# Reading a minibinder's interface with an archaeal nucleotidyltransferase domain

The starting design is a 63-residue minibinder with two helices joined by a loop. It sits against a polymerase beta nucleotidyltransferase domain-containing protein from a Thermoproteota archaeon.

Target sequence: MDYEELITPKEARAILRVSNKTLWSWHKKGIIRAVRLPSGRLRYYKSDIEAIVRGKRRENLLEKLRNALVHEENVLIAYLYGSRARGDFQEESDVDVAVLVKDPPTPEENPFYETELSLRLSKAVGKDVEVRLLNDKPLIFLCQVLKHGKLIISKDEKTRVKFEASTLDRCFDFKPILDSYNRMRERRIEAWK

Starting design: MSERKRELLKEIFEDFEQMYLALKIIFNPGYRKNKGKYSPKELLEILFYLFRRAIRKIRELLQ

Folding the sequences together gives this model.
Amino acid sequence: MDYEELITPKEARAILRVSNKTLWSWHKKGIIRAVRLPSGRLRYYKSDIEAIVRGKRRENLLEKLRNALVHEENVLIAYLYGSRARGDFQEESDVDVAVLVKDPPTPEENPFYETELSLRLSKAVGKDVEVRLLNDKPLIFLCQVLKHGKLIISKDEKTRVKFEASTLDRCFDFKPILDSYNRMRERRIEAWK
Amino acid sequence: MSERKRELLKEIFEDFEQMYLALKIIFNPGYRKNKGKYSPKELLEILFYLFRRAIRKIRELLQ
């Protein structure tokens, strides 16, 4: 059994910028765990404190993205994906956003559509944002977005439900083939050792 | 080479292709794909964004 790292109330307050009263209130509500040492001193689990910080940062990011995307009339549905959706990101990491648009332009009509949208969202959020259109990506990408992504905005719930259901059905059909291929590749690597 | 690294290389290449297109339009405003849609200022903003994005991906690739 691995011991989890404990921190002092002072350290927790510095990280969260809240009062001791707030920390204790959160513990009583079951939001964070606390232990009392034999000395009578209180300690908090660092992992619980870090999870609150990550959750707050992600929700702030989602709100900024949502506010910007409301004004993008061509965007129907958007997901946060990649490291920030998984929670395993550095502060400097790119913000990965996948969008389903109403009218995807051809390269002849607008060769910079994804890039323009990326740039507009980057300016609105104050971090580098990379936008990818779901409309023109291979199934494996769609599966990754739906498996690990977090919904930012949906302007058409009927379309979203239909898109997700149809895509996930296709992902299930594709997954056995992909898993078989990965197993065969791993056996070939072992054989060469 | 991992699947992630392969994807990253493809994305970097695509970013450079887009940068090259932006440069072609900046130096040849009559190029058919632009059709007067983007000003030189807008194309420079796109170019610098793509360059910054590509550099970040290269840094990730080298780690």

The binder's Leu21, Ile25, Tyr38 and Ile46 gather around target Phe112, while its Tyr49 lies along target Thr115, Ser118 and Leu119. Farther along helix 2, arginines and a lysine pair with target Asp94, Asp128 and Glu130.

Every structure and outcome here is computed, with nothing measured in a lab. Each step makes substitutions in the incumbent, the best design so far, and is compared with it.

## Step 1: Glu7Phe + Glu42His

Problem: What happens when each helix gives up a glutamate?

Solution: The predicted effect is positive, and this becomes the incumbent. Neither glutamate has a steady target contact, nor does the new Phe7. His42, however, hydrogen-bonds to target Glu116, and binder Lys37 gains a hydrogen bond to the backbone of target Glu109. Removing an acid near Glu116 may help, though neither substitution is tested alone.

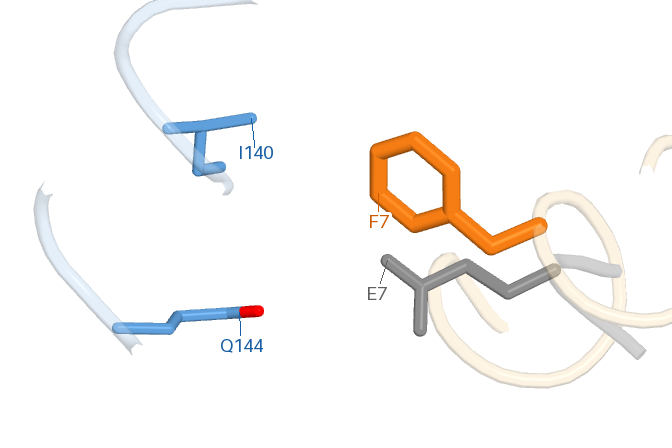
Glu7Phe beside target Ile140 and Gln144, with the old side chain gray, the new one orange and target residues blue. Here and below, any dashes link polar atoms that lie close in one sampled model; the text goes by what most predictions agree on, which may be fewer bonds.

## Step 2: Glu3Pro + Gln18Asn

Problem: How does helix 1 take a proline and a shorter amide?

Solution: The pair is predicted to impair binding. Gln18 packs against target Phe112 and hydrogen-bonds to Thr115 and the Pro111 backbone. Asn18, one carbon shorter, only grazes Pro111 and Phe112, so lost reach is a plausible cause. Pro3 gives up just a faint touch on target Arg185.

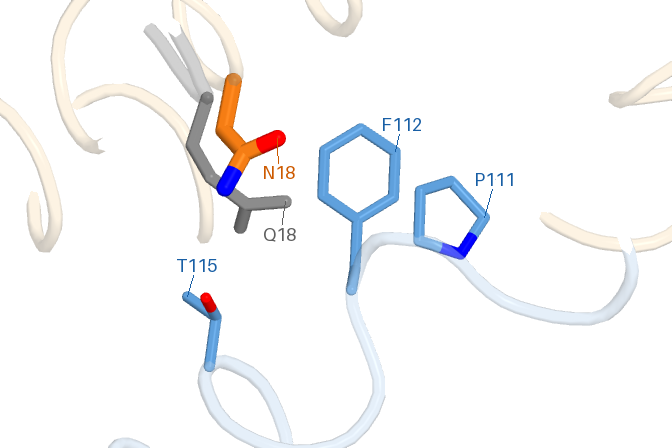
Gln18Asn with target Pro111, Phe112 and Thr115.

## Step 3: Glu3Ser + Asp15Thr

Problem: What if two acids on helix 1 become small hydroxyl residues?

Solution: Predicted binding is essentially unchanged, and the incumbent stays. Glu3 only brushes target Arg185, while Asp15, Ser3 and Thr15 have no steady partner. Elsewhere, binder Tyr49 loses its packing against target Leu119 at no evident net cost.

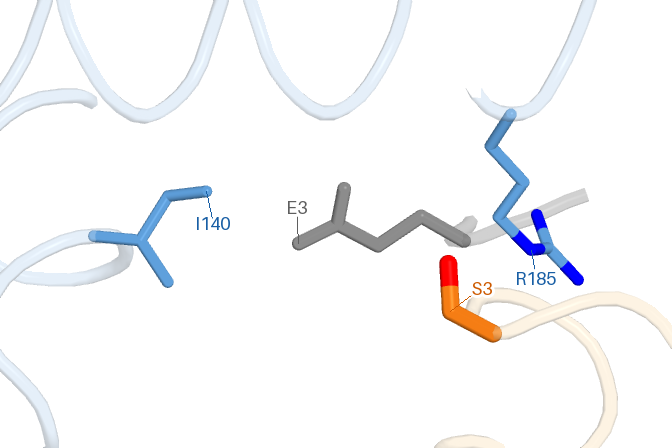
Glu3Ser with target Ile140 and Arg185.

## Step 4: Asp15Trp + Ile46Phe

Problem: What does an added aromatic on each helix do?

Solution: This variant is predicted to bind worse. Ile46 touches target Phe112, and Phe46 extends to Thr115, Glu116 and Leu119 as well. Trp15 skims target Glu130 and Arg132. Meanwhile, binder His42 loses its hydrogen bond to Glu116, and Gln18 its bond to the target backbone. The added bulk may displace useful polar contacts.

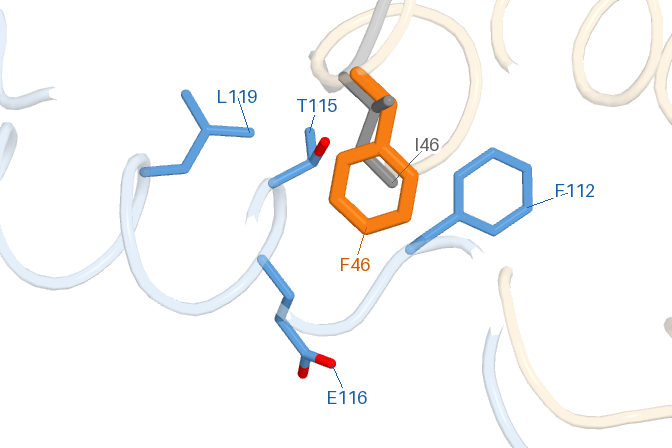
Ile46Phe among target Phe112, Thr115, Glu116 and Leu119.

## Step 5: Tyr38Ile + Leu50Asn

Problem: How do a branched residue in the loop and an amide in helix 2 fare?

Solution: Together they are predicted to diminish binding. Tyr38 hydrogen-bonds to target Asn110 and rests against Phe112 and Glu116. Ile38, with no ring or hydroxyl, keeps only Phe112. Polar Asn50 hardly reaches target Thr115, where Leu50 packs. Either loss could matter.

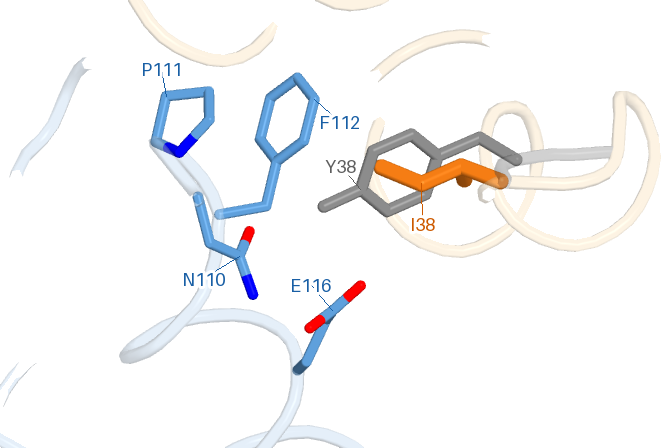
Tyr38Ile with target Asn110, Pro111, Phe112 and Glu116.

## Step 6: Glu45Tyr + Tyr49Gln

Problem: What if the tyrosine in helix 2 effectively moves one turn earlier?

Solution: The predicted effect is strongly negative. Tyr49 spans target Thr115, Ser118, Leu119 and Asp128 and hydrogen-bonds to the Val129 backbone, whereas Gln49 retains only Leu119. Tyr45 also settles on Leu119, giving up Glu45's salt bridge to target Lys123. The binder shifts, suggesting that the original pair helps set its position.

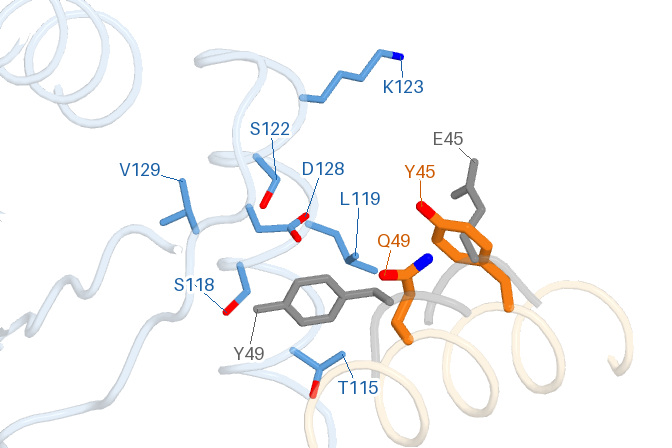
Glu45Tyr + Tyr49Gln with target Thr115, Ser118, Leu119, Lys123, Asp128 and Val129.

## Step 7: Asp15Glu + Arg52Tyr

Problem: What comes of lengthening an acid and trading an arginine for tyrosine?

Solution: Binding is predicted to be worse. Arg52 forms a salt bridge with target Asp128, which Tyr52 can only lean against. Glu15 brings its negative charge close to target Glu130. Both changes look electrostatically unfavorable, and new hydrogen bonds from binder Tyr49 to target Ser122 and Asp128 apparently do not compensate.

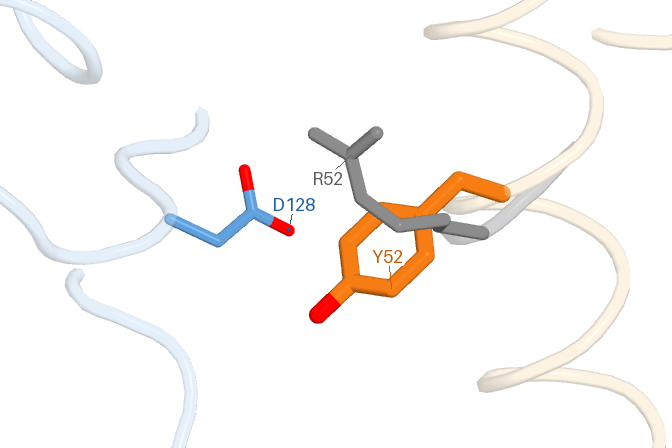
Arg52Tyr beside target Asp128.

## Step 8: Leu21Ala + Arg53His

Problem: How does the design respond to a smaller side chain on each helix?

Solution: The predicted effect is negative. Leu21 covers target Pro111 and Phe112, but Ala21 reaches only Phe112. His53 still touches target Glu130, without Arg53's salt bridge. The binder shifts, and its Gln18 and Lys37 lose their hydrogen bonds to the target backbone. Thinner hydrophobic packing may contribute.

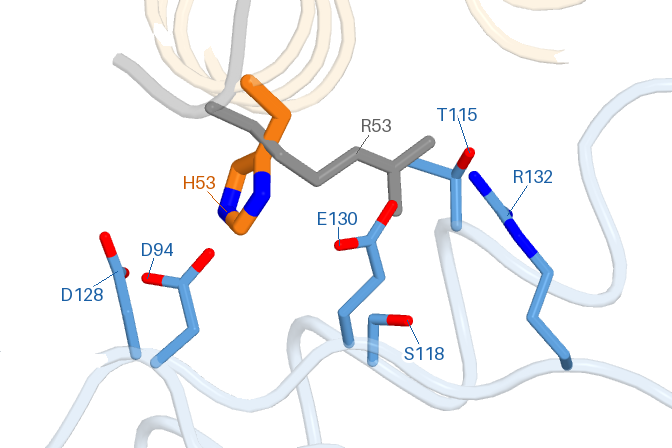
Arg53His with target Asp128, Glu130 and Arg132.

## Step 9: Arg6Leu + Arg53Tyr

Problem: What happens when two arginines give way to leucine and tyrosine?

Solution: The combination is predicted to impair binding severely. Position 6 has no steady contact before or after. Tyr53 loses the salt bridge to target Glu130, but packs against Asp94, Asp128 and Glu130 and hydrogen-bonds to the Asp128 and Val129 backbones. A large ring may suit this acidic patch poorly, although the contacts alone do not explain so large a drop.

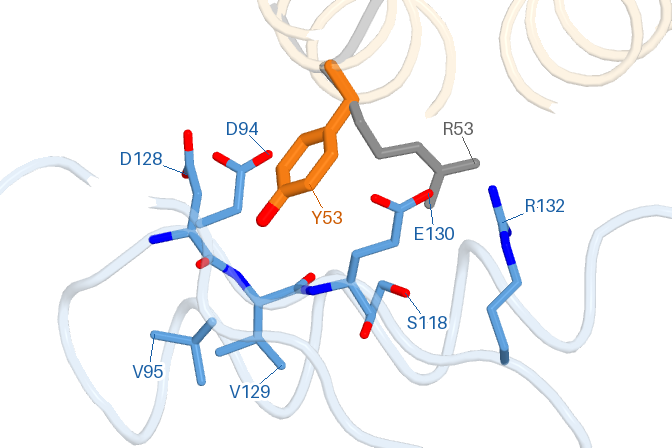
Arg53Tyr with target Asp94, Asp128, Val129 and Glu130.

## Step 10: Arg53His + Lys57His

Problem: What do two histidines do late in helix 2?

Solution: The variant is predicted to bind far worse. No reliable placement emerges, so its contacts cannot be read. In the incumbent, Arg53 and Lys57 both form salt bridges with target Glu130. Histidine is mostly uncharged at neutral pH, which probably leaves that acid without a partner.

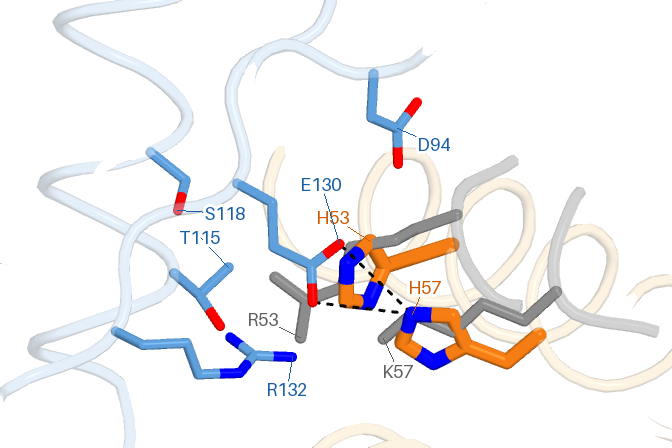
Arg53His + Lys57His with target Asp94, Glu130 and Arg132.

## Step 11: Glu11Gln + Lys57Met

Problem: What if an acid and a base both become neutral residues of similar length?

Solution: This is predicted to diminish binding. Gln11 reduces Glu11's salt bridge with target Arg132 to a hydrogen bond. Met57 drops the bridge to target Glu130, and binder Arg53 loses its own. These losses seem to outweigh relief from nearby like charges and Phe7's new packing against target Lys137, Pro138 and Phe141.

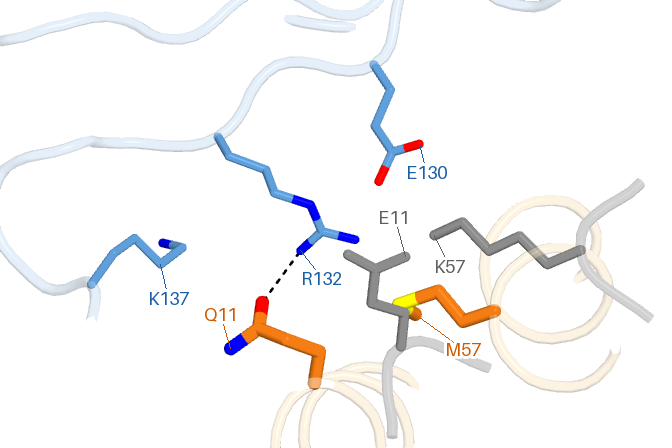
Glu11Gln + Lys57Met with target Glu130, Arg132 and Lys137.

## Step 12: Leu43Phe + Lys57Ser

Problem: How does helix 2 fare with a larger residue early and a smaller one late?

Solution: The predicted effect is negative, and large. Phe43 packs against target Phe112, as Leu43 does. Ser57 has no steady contact, so Lys57's salt bridge to target Glu130 disappears. The binder also shifts, losing the hydrogen bonds from Gln18 and Lys37 to the target backbone. The missing charge is a likely factor, though crowding by Phe43 is possible too.

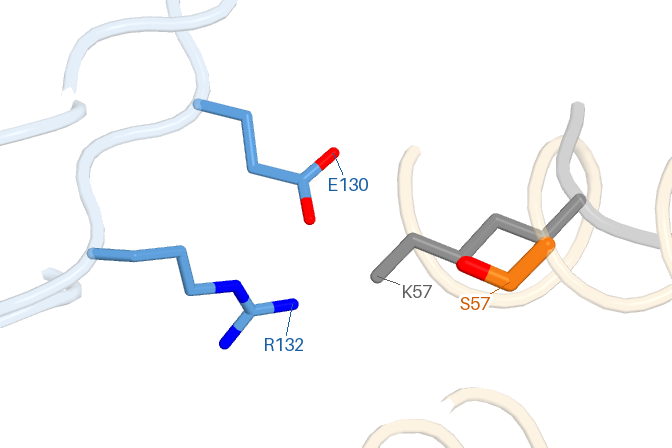
Lys57Ser with target Glu130 and Arg132.

## Step 13: Glu3Arg + Phe7Leu

Problem: What follows from a charge reversal and a smaller hydrophobic residue early in helix 1?

Solution: The predicted effect is neutral, so the incumbent stands. Glu3's faint contact with target Arg185 goes, and neither Arg3 nor Leu7 engages the target steadily. This end of the helix appears to contribute little in the current incumbent.

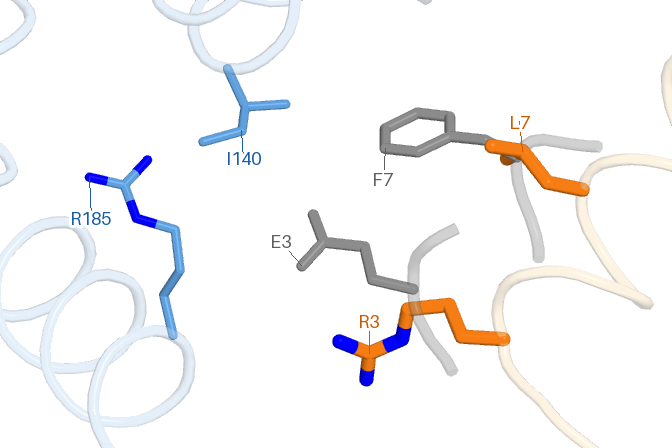
Glu3Arg + Phe7Leu with target Ile140 and Arg185.

## Step 14: Tyr49Ser + Arg53Val

Problem: What if two residues a turn apart on helix 2 both shrink?

Solution: The result is predicted to bind worse. Of Tyr49's broad footprint, Ser49 retains only target Leu119. Val53 touches target Glu130 but cannot form a salt bridge. The binder shifts, and its Gln18 loses the hydrogen bond to target Thr115. As in step 6, removing Tyr49 accompanies a change in position.

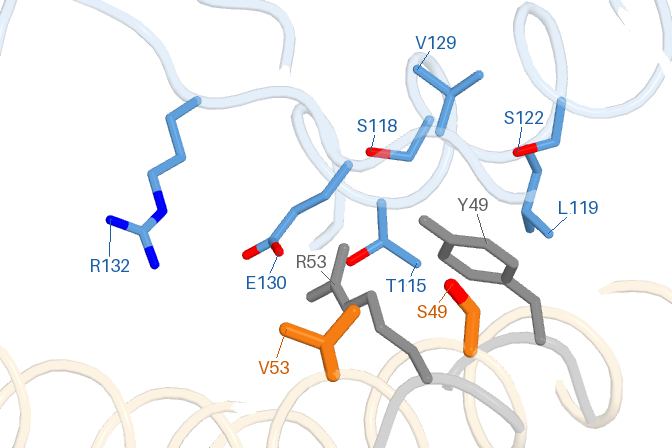
Tyr49Ser + Arg53Val with target Thr115, Ser118, Leu119, Val129 and Glu130.

## Step 15: Arg4Trp + Arg53Val

Problem: What happens when two arginines give way to tryptophan and valine?

Solution: The pair is predicted to boost binding and becomes the incumbent. Arg4 has no steady contact, whereas Trp4 packs against target Phe141 and Gln144. Binder Phe7 joins in against target Lys137, Pro138 and Phe141. Val53 keeps touching target Glu130, giving up Arg53's salt bridge but also its repulsion from target Arg132.

The aromatic patch plausibly offsets that lost bridge, along with binder Glu14's lost bridge to Arg132 and the backbone hydrogen bonds lost by Gln18 and Lys37. Still, neither substitution is tested alone.

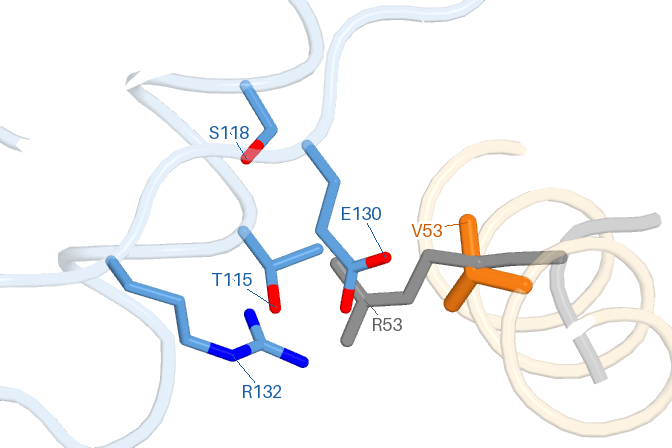
Arg53Val with target Thr115, Ser118, Glu130 and Arg132.

## The final design

The best design overall carries Arg4Trp + Glu7Phe + Glu42His + Arg53Val, from steps 1 and 15. It is predicted to bind better than the start, with a confidently modelled interface, although His42's hydrogen bond no longer appears.

Final design: MSEWKRFLLKEIFEDFEQMYLALKIIFNPGYRKNKGKYSPKHLLEILFYLFRVAIRKIRELLQ

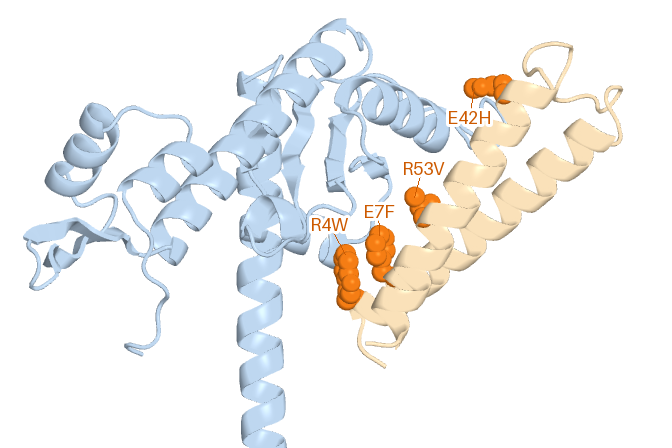
The whole final complex, with the target pale blue, the binder pale orange and side chains that differ from the start as orange spheres.

## What this target wants from a binder

The predictions favor a hydrophobic center with well-placed polar groups. Binder Leu21, Ile25 and Ile46 surround target Phe112, with Leu50 against Thr115. Tyrosines at binder positions 38 and 49 and a glutamine at 18 combine packing with hydrogen bonds.

Around that center, they favor complementary charges: binder Glu11 for target Arg132, Glu45 for Lys123, Arg52 and Arg56 for the Asp94 and Asp128 patch, and Lys57 for Glu130. Binder position 53 can accept valine, at least alongside Trp4. Aromatics at binder positions 4 and 7 extend the interface to target Phe141, while position 3 appears tolerant of serine or arginine.

Since every substitution is tested in a pair, the cautions are inferences. The predictions argue against shortening Gln18 or Leu21, replacing Tyr38 or Tyr49, removing the charge at 52 or 57, and putting aromatic rings at 43, 46 or 53. Extra contacts alone are no guarantee of better predicted binding.